The target is bS6, a protein of the small subunit of the bacterial ribosome. The site lies almost entirely on its β-strands, where aromatic and aliphatic side chains sit among charged ones. The binder was a nanobody of 113 residues, numbered here sequentially along the chain. All structures and binding effects described were computed, and none was measured in a laboratory.

Target sequence: MKKYELMTIAKITLGEDGARALSNSIKDLISSTKGKVLNSDFWGKRKFAYEINHNQEGFYEVIDFEIEADAVATLKNQLNLQDGLVRYLISATK

Starting nanobody: DVQLVESGGGLVQPGGSLRLSCAASESISGFIAMAWYRQGPGEQRELVAVILAHGLTDYADSVKGRFTISRDNAKNMVYLLMSNLRPEDTAVYYCNRKRGGPWGQGTQVTVSS

Predicted starting complex, target first:
């Protein structure tokens, strides 16, 4: 298995409770692709600038996890189907 | 585990400036977020500033406009430039990528006339 960080941005309209429910669903997706969640840091509501004259407000979380490298594409496909997830980023940490 | 060492603290007068440094024992380029925290006497540790891998930042309301977080992935360094310091900024400052620890020794900042 290889170590990764996943950053997720949940829609602000979900509210904190909805964002935490989405977070649990995402952790279940990691487990269902035979990954293992190592740590989860819920940052709460944040507003980061992502583009010139644009900001991305949402509920931010960083999840440390392990998974087989060949399962990452499957995880990404599942993440792309999550309606409440505005954006995510996966980074290998070794 | 990455080891993070804070430095650059000291005694400064109100309105003064300091630059804190955080040296990492290994590459930080794979870490999505790096952050500075502080803990004042008898207080809980609080988030001060966070920077993402591609340079986007956010700050606690109490420090917006006065503090600037930056990261240098090539040097494995994270910085906090503190300007217009106030007595309320007196705290031990910590850098970390995880909110739950582990924590280093931190660096003491004391703002006193």
């Amino acid at each position: 298995m290889k170590k990764y960080e996943l950053m997720t941005i949940a829609k602000i309209t979900l509210g904190e409770d909805g964002a935490r429910a989405l977070s649990n669903s995402i952790k279940d997706l990691i487990s269902s692709t035979k990954g293992k969640v190592l740590n989860s840091d819920f940052w709460g509501k944040r507003k980061f600038a992502y583009e010139i004259n644009h900001n991305q407000e949402g509920f931010y979380e960083v999840i440390d996890f392990e998974i087989e490298a060949d399962a990452v594409a499957t995880l990404k496909n599942q993440l792309n189907l999550q309606d409440g997830l505005v954006r995510y980023l996966i980074s290998a940490t070794k | 585990d990455v080891q993070l060492v804070e430095s650059g603290g000291g005694l400064v007068q109100p309105g003064g400036s300091l630059r804190l440094s955080c040296a990492a024992s290994e590459s930080i380029s794979g870490f999505i977020a790096m952050a500075w925290y502080r803990q004042g006497p008898g207080e809980q540790r609080e988030l001060v500033a966070v920077i993402l891998a591609h340079g986007l930042t956010d700050y606690a309301d109490s420090v917006k406009g006065r503090f600037t977080i930056s990261r240098d992935n090539a040097k494995n360094m994270v910085y906090l430039l503190m300007s217009n310091l106030r007595p309320e900024d007196t705290a031990v400052y910590y850098c970390n990528r995880k909110r739950g620890g582990p924590w280093g020794q931190g660096t003491q900042v004391t703002v006193s006339s």

In the starting model, the nanobody's CDR1 lay against the target's Glu5, Met7 and Ser91, CDR2 covered Phe48 and its neighbours, and CDR3 reached Asp41, Trp43 and Asp64. Each candidate was made from the current lead, initially this design, and compared with it.

The first candidate carried threonine in place of Leu56, in CDR2, and predicted binding went down. The leucine had rested on the target's Phe48, Ala49 and Tyr50, whereas the variant could not be placed reliably. A shorter, more polar side chain probably covered this aromatic patch less well.

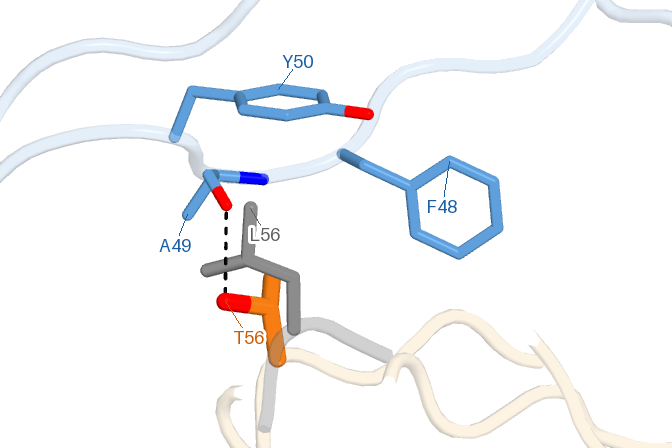
Threonine in place of Leu56 near the target's Phe48, Ala49 and Tyr50, with the old side chain gray, the new one orange and target residues blue. Dashes in these pictures mark polar contacts in a single prediction; the text counts only contacts that most of the models share.

With arginine in place of His54, also in CDR2, the nanobody became a weaker binder in the prediction. The histidine had made no lasting contact with bS6, and the variant had no dependable pose, so the contacts left the loss unexplained.

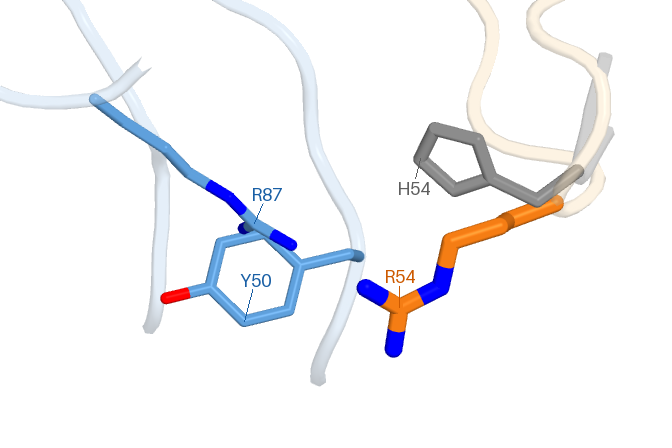
Arginine in place of His54, with the target's Tyr50 and Arg87.

For isoleucine in place of Thr57, in CDR2, the computed change in binding was negligible. Threonine had grazed the target's Phe48, and isoleucine only brushed Phe48 and Ala49, apparently too lightly for its extra hydrophobic surface to count.

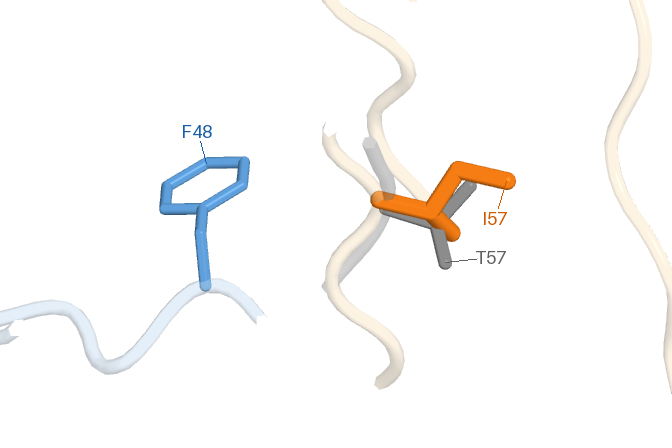
Isoleucine in place of Thr57 beside the target's Phe48.

With serine in place of Arg97, in CDR3, the modelled interaction suffered. Arginine had formed salt bridges to the target's Glu5 and Asp64. Serine has neither the charge nor the reach for these, which may explain why no convincing complex emerged.

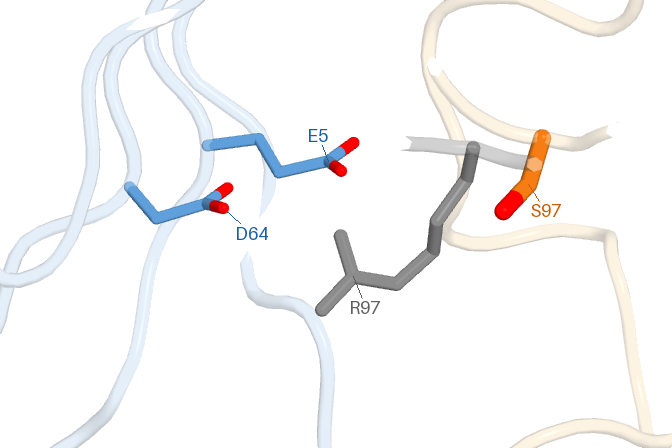
Serine in place of Arg97, with the target's Glu5 and Asp64.

Proline in place of Ile32, in CDR1, was predicted to lower affinity. Isoleucine had nestled among the target's Glu5, Leu6, Met7, Leu89 and Ser91 while its backbone hydrogen-bonded to Glu5. Proline lacks an amide hydrogen and constrains the chain, so it could have disturbed both roles, and the variant's position was uncertain.

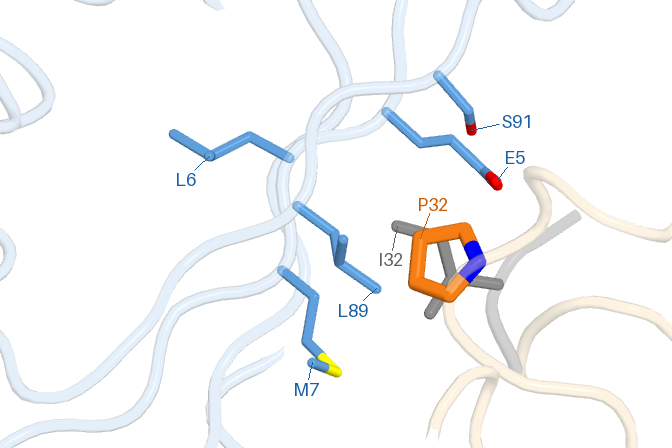
Proline in place of Ile32 among the target's Glu5, Leu6, Met7, Leu89 and Ser91.

Glutamine in place of Asp58, in CDR2, left predicted binding about where it was. The salt bridge to the target's Arg46 gave way to packing on that arginine, and contact with Phe48 persisted. Elsewhere, the binder's His54 met the target's Leu89, and its Thr57 formed a backbone hydrogen bond with Ala49. The salt bridge thus seemed replaceable, though the swap was not kept.

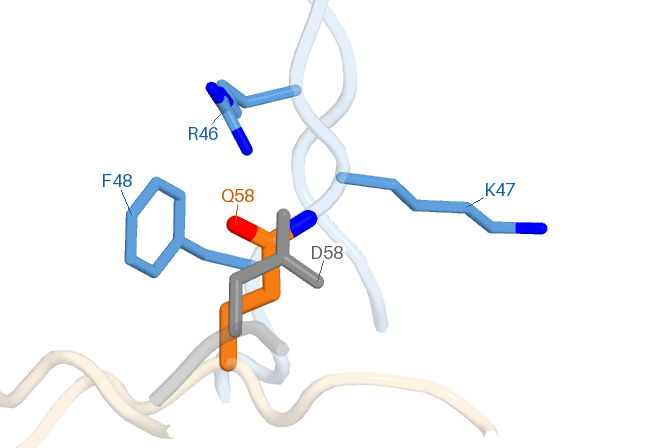
Glutamine in place of Asp58, with the target's Arg46, Lys47 and Phe48.

Once glycine was introduced in place of Ile32, the nanobody was expected to bind more weakly. No trustworthy pose was found. Glycine retains the amide hydrogen that proline lacks, so the two results together suggested that the isoleucine side chain itself mattered, filling the space by the target's Leu6 and Met7.

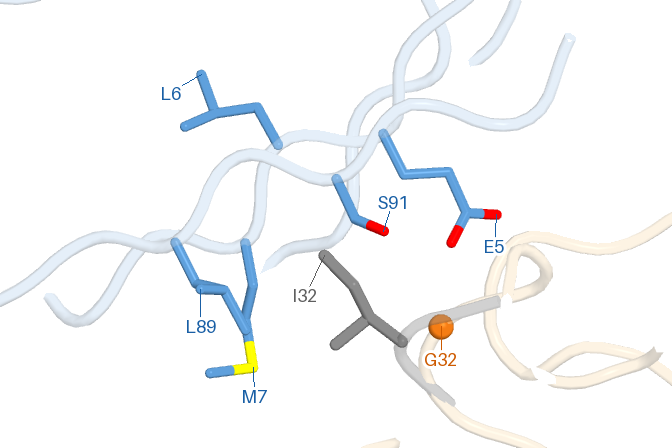
Glycine in place of Ile32, laid onto the earlier design's pose, with the target's Glu5, Leu6, Met7, Leu89 and Ser91.

Lysine in place of Leu56 brought a decrease in computed binding. As with threonine, the leucine's fit against the target's Phe48, Ala49 and Tyr50 gave way to an unresolved pose. Lysine is long enough but ends in a charge, so the patch appeared to prefer a nonpolar partner.

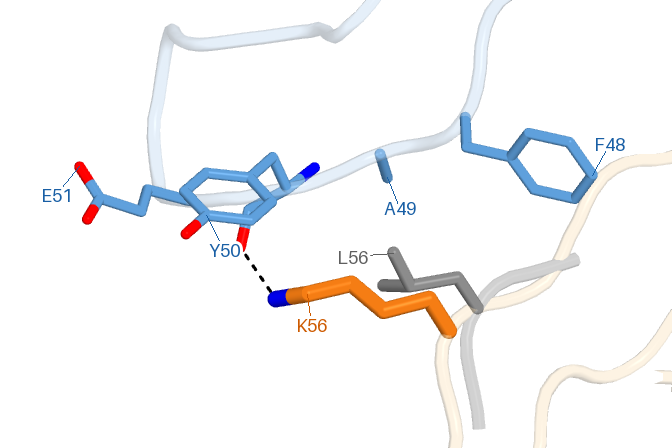
Lysine in place of Leu56, with the target's Phe48, Ala49, Tyr50 and Glu51.

With threonine in place of Gly55, in CDR2, the predicted interaction benefited greatly. Glycine had made no regular contact, and threonine only skimmed the target's Ala49 and Tyr50. Its neighbours gained more: the binder's Leu52 reached the target's Tyr60, and its Ala53 and Leu56 settled on Met7. Replacing a flexible glycine may have steadied the loop in a shape that fitted the strands. This candidate became the current lead.

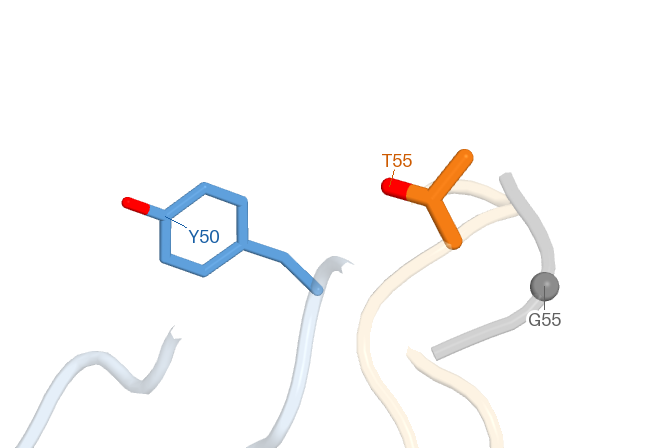
Threonine in place of Gly55 near the target's Tyr50.

The variant with glutamate in place of Arg99, in CDR3, was classed as strongly affinity-lowering in the prediction. Arginine had lain on the target's Asp41 and Trp43 and hydrogen-bonded to Asp41 and the Phe42 backbone, although it stood near the like-charged Arg46. The variant yielded no credible pose. Any attraction to Arg46 was plausibly outweighed by repulsion from Asp41 and poorer coverage of the tryptophan.

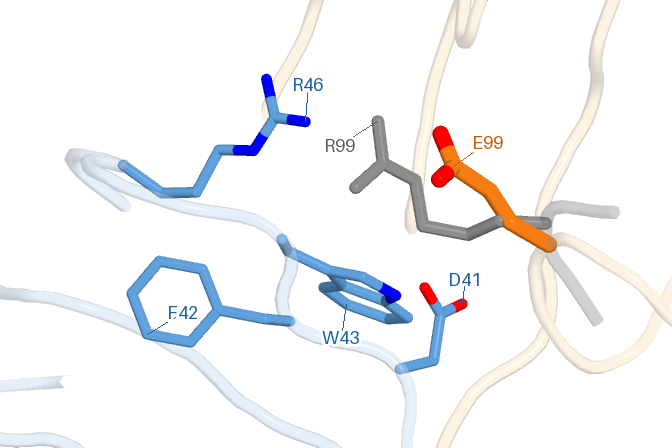
Glutamate in place of Arg99, with the target's Asp41, Phe42, Trp43 and Arg46.

With tyrosine in place of Ala53, in CDR2, modelled binding fell. Alanine had touched the target's Met7, but tyrosine lay on Leu89 instead. The binder's Ile32 lost Leu89 and its Leu56 lost Met7, as though the large ring had crowded its neighbours.

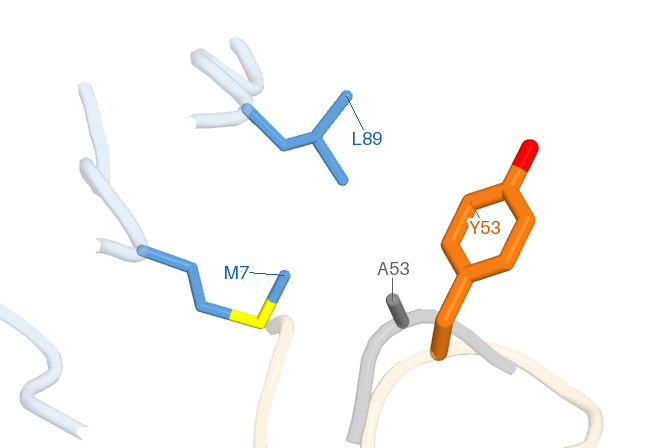
Tyrosine in place of Ala53, with the target's Met7 and Leu89.

The next candidate combined phenylalanine in place of Asp58 with leucine in place of Arg99, and it was predicted to be a tighter binder. Phenylalanine gave up the salt bridge and lay against the target's Arg46 and Phe48. Leucine kept the backbone hydrogen bond to Asp41, exchanged the bond to Phe42 for packing, still covered Asp41 and Trp43, and removed the positive charge near Arg46. The binder's Ile32 and Ala53 lost Leu89 and Met7, respectively. Both swaps put nonpolar surface against aromatic residues, but neither was tested alone, so the credit belonged to the pair. Both entered the current lead.

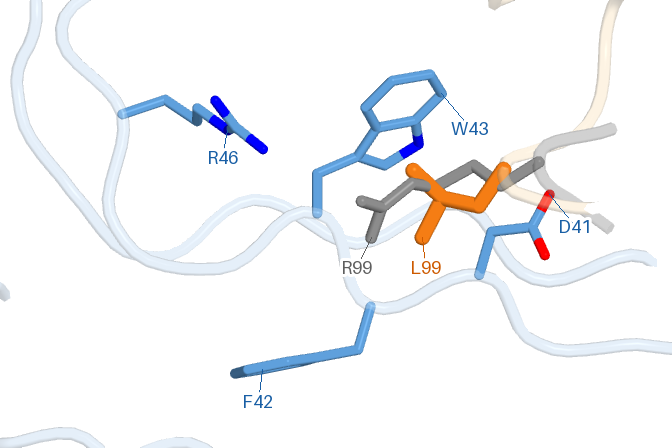
Leucine in place of Arg99, with the target's Asp41, Phe42, Trp43 and Arg46.

For methionine in place of Phe58, the computed change was a decrease. Methionine still touched the target's Arg46 and Phe48, but the binder's Leu99 lost Phe42, and its Ile32 traded Val62 for Leu89. A flexible chain probably fitted the arginine and the phenyl group less well than a flat ring.

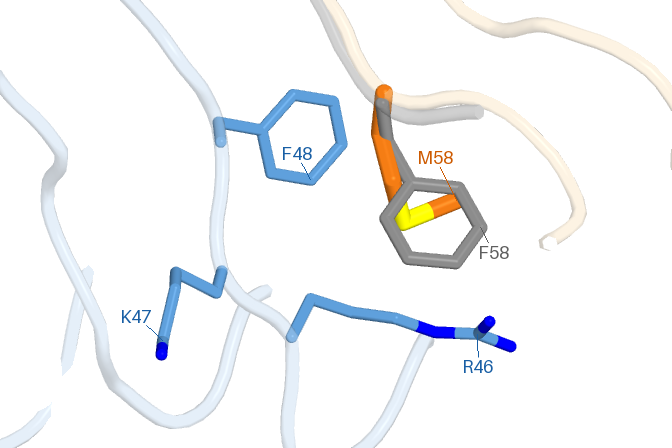
Methionine in place of Phe58, with the target's Arg46, Lys47 and Phe48.

With valine in place of Thr57, the modelled interaction was essentially unaffected. Both residues made a backbone-to-backbone hydrogen bond with the target's Ala49. Valine added packing there, while the binder's Leu99 lost Phe42. As with isoleucine, the side chain seemed to matter little, and threonine stayed.

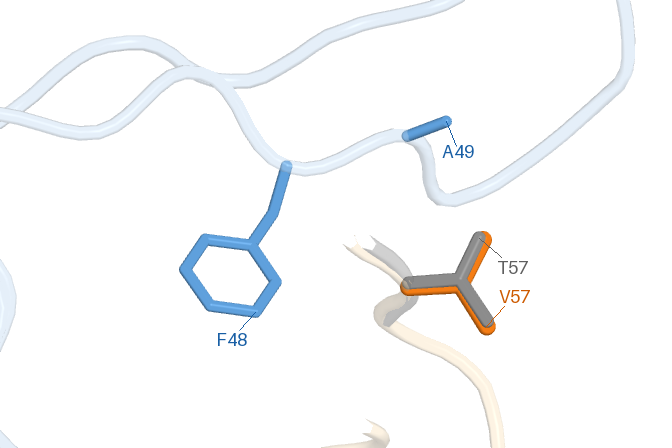
Valine in place of Thr57, with the target's Phe48 and Ala49.

Glycine in place of Ala35, in CDR1, together with tryptophan in place of Leu99, was predicted to lower affinity sharply. Alanine's faint contact with the target's Trp43 disappeared. The new tryptophan touched only Trp43, giving up Phe42 and Asp41, including the backbone hydrogen bond. The binder's framework Leu47 also left Trp43, its Leu56 left Met7, and its Ile32 shifted from Val62 to Leu89. The indole may have been too bulky, but its effect could not be separated from the glycine's.

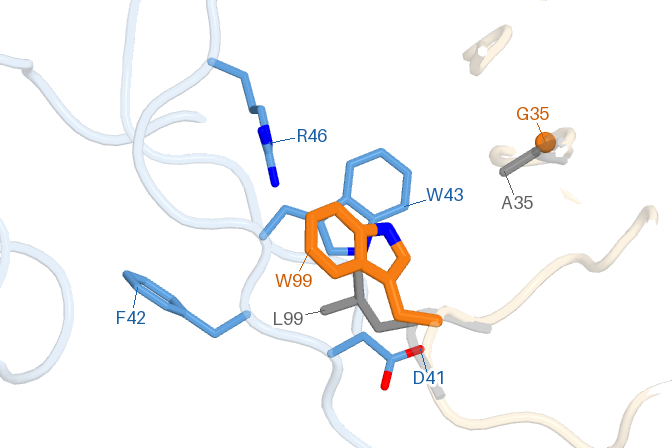
Tryptophan in place of Leu99 and glycine in place of Ala35, with the target's Asp41, Phe42, Trp43 and Arg46.

With asparagine in place of Leu99, predicted binding dropped steeply. The backbone hydrogen bond to the target's Asp41 survived, but the packing on Asp41, Phe42 and Trp43 was lost. The binder's Leu47 came off Trp43, and CDR1 rearranged its contacts. Since asparagine is about leucine's size, the result pointed to a need for nonpolar surface, which arginine's long stem had probably supplied in part.

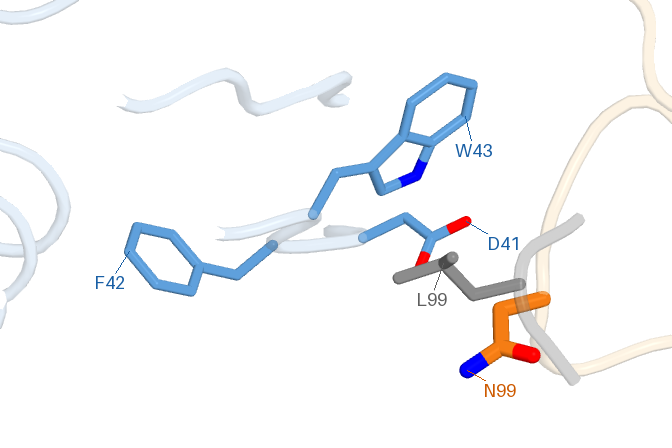
Asparagine in place of Leu99, with the target's Asp41, Phe42 and Trp43.

Glutamate in place of Phe58 made the nanobody a weaker binder in the model. Yet glutamate kept the contacts with the target's Arg46 and Phe48, added a salt bridge to Arg46 and hydrogen-bonded to the Lys47 backbone, while the binder's Ala53 regained Met7. These gains perhaps failed to repay the loss of the ring and the cost of stripping water from a carboxylate.

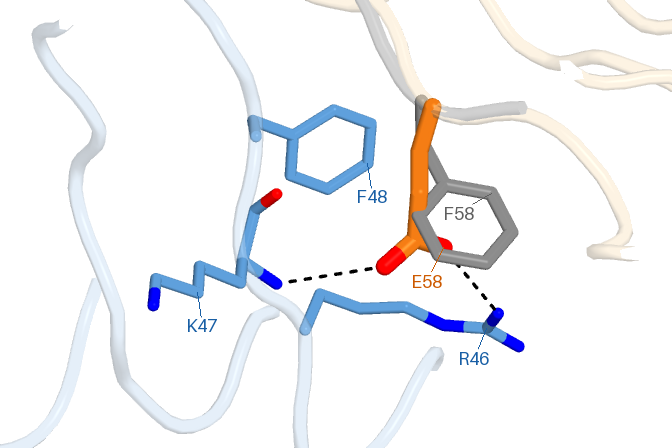
Glutamate in place of Phe58, with the target's Arg46, Lys47 and Phe48.

Tyrosine in place of Phe58 produced no appreciable change in computed binding. It preserved the packing on the target's Arg46 and Phe48 and added a hydrogen bond to Arg46, while the binder's Leu99 lost Phe42. The ring appeared to be the useful feature, and phenylalanine was retained.

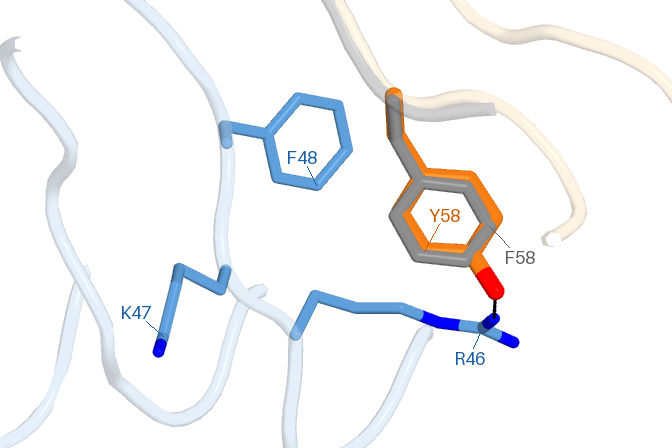
Tyrosine in place of Phe58, with the target's Arg46, Lys47 and Phe48.

With methionine in place of Leu52, in CDR2, the predicted interaction benefited. Leucine had touched the target's Met7, Phe48 and Tyr60. Methionine kept Met7 and Phe48, released Tyr60, and reached Trp43 and Val62. The binder's Ala33 also met Trp43, and its Ala53 returned to Met7. The longer, unbranched chain probably adapted better to this hydrophobic centre, and the swap was kept.

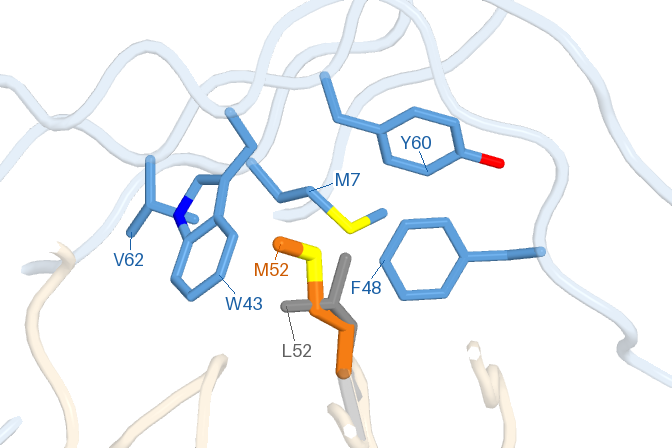
Methionine in place of Leu52, with the target's Met7, Trp43, Phe48, Tyr60 and Val62.

That candidate was the best overall, with a confidently modelled interface and far better predicted binding than the start. It carried methionine in place of Leu52, threonine in place of Gly55, phenylalanine in place of Asp58 and leucine in place of Arg99.

Final nanobody: DVQLVESGGGLVQPGGSLRLSCAASESISGFIAMAWYRQGPGEQRELVAVIMAHTLTFYADSVKGRFTISRDNAKNMVYLLMSNLRPEDTAVYYCNRKLGGPWGQGTQVTVSS

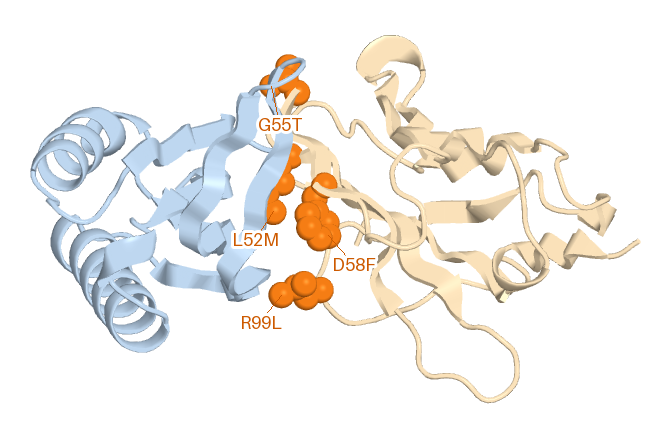
The final complex, with the target pale blue, the binder pale orange and the side chains that differ from the start as orange spheres.

For this face of bS6, the predictions favored nonpolar coverage of the target's Met7, Trp43 and Phe48, bordered by backbone hydrogen bonds and salt bridges. On the binder, that meant isoleucine at 32, flexible methionine at 52, leucine at 56, an aromatic ring at 58 against the target's Arg46 and Phe48, and leucine at 99 against Trp43. They also favored threonine over glycine at 55 and arginine at 97 facing the target's Glu5, while position 57 tolerated each β-branched residue tried.

The predictions disfavored proline or glycine at 32, bulk at 53, arginine at 54, polar or charged replacements at 56, serine at 97, and glutamate or asparagine at 99. At 58, an added salt bridge was not expected to make up for the loss of the ring.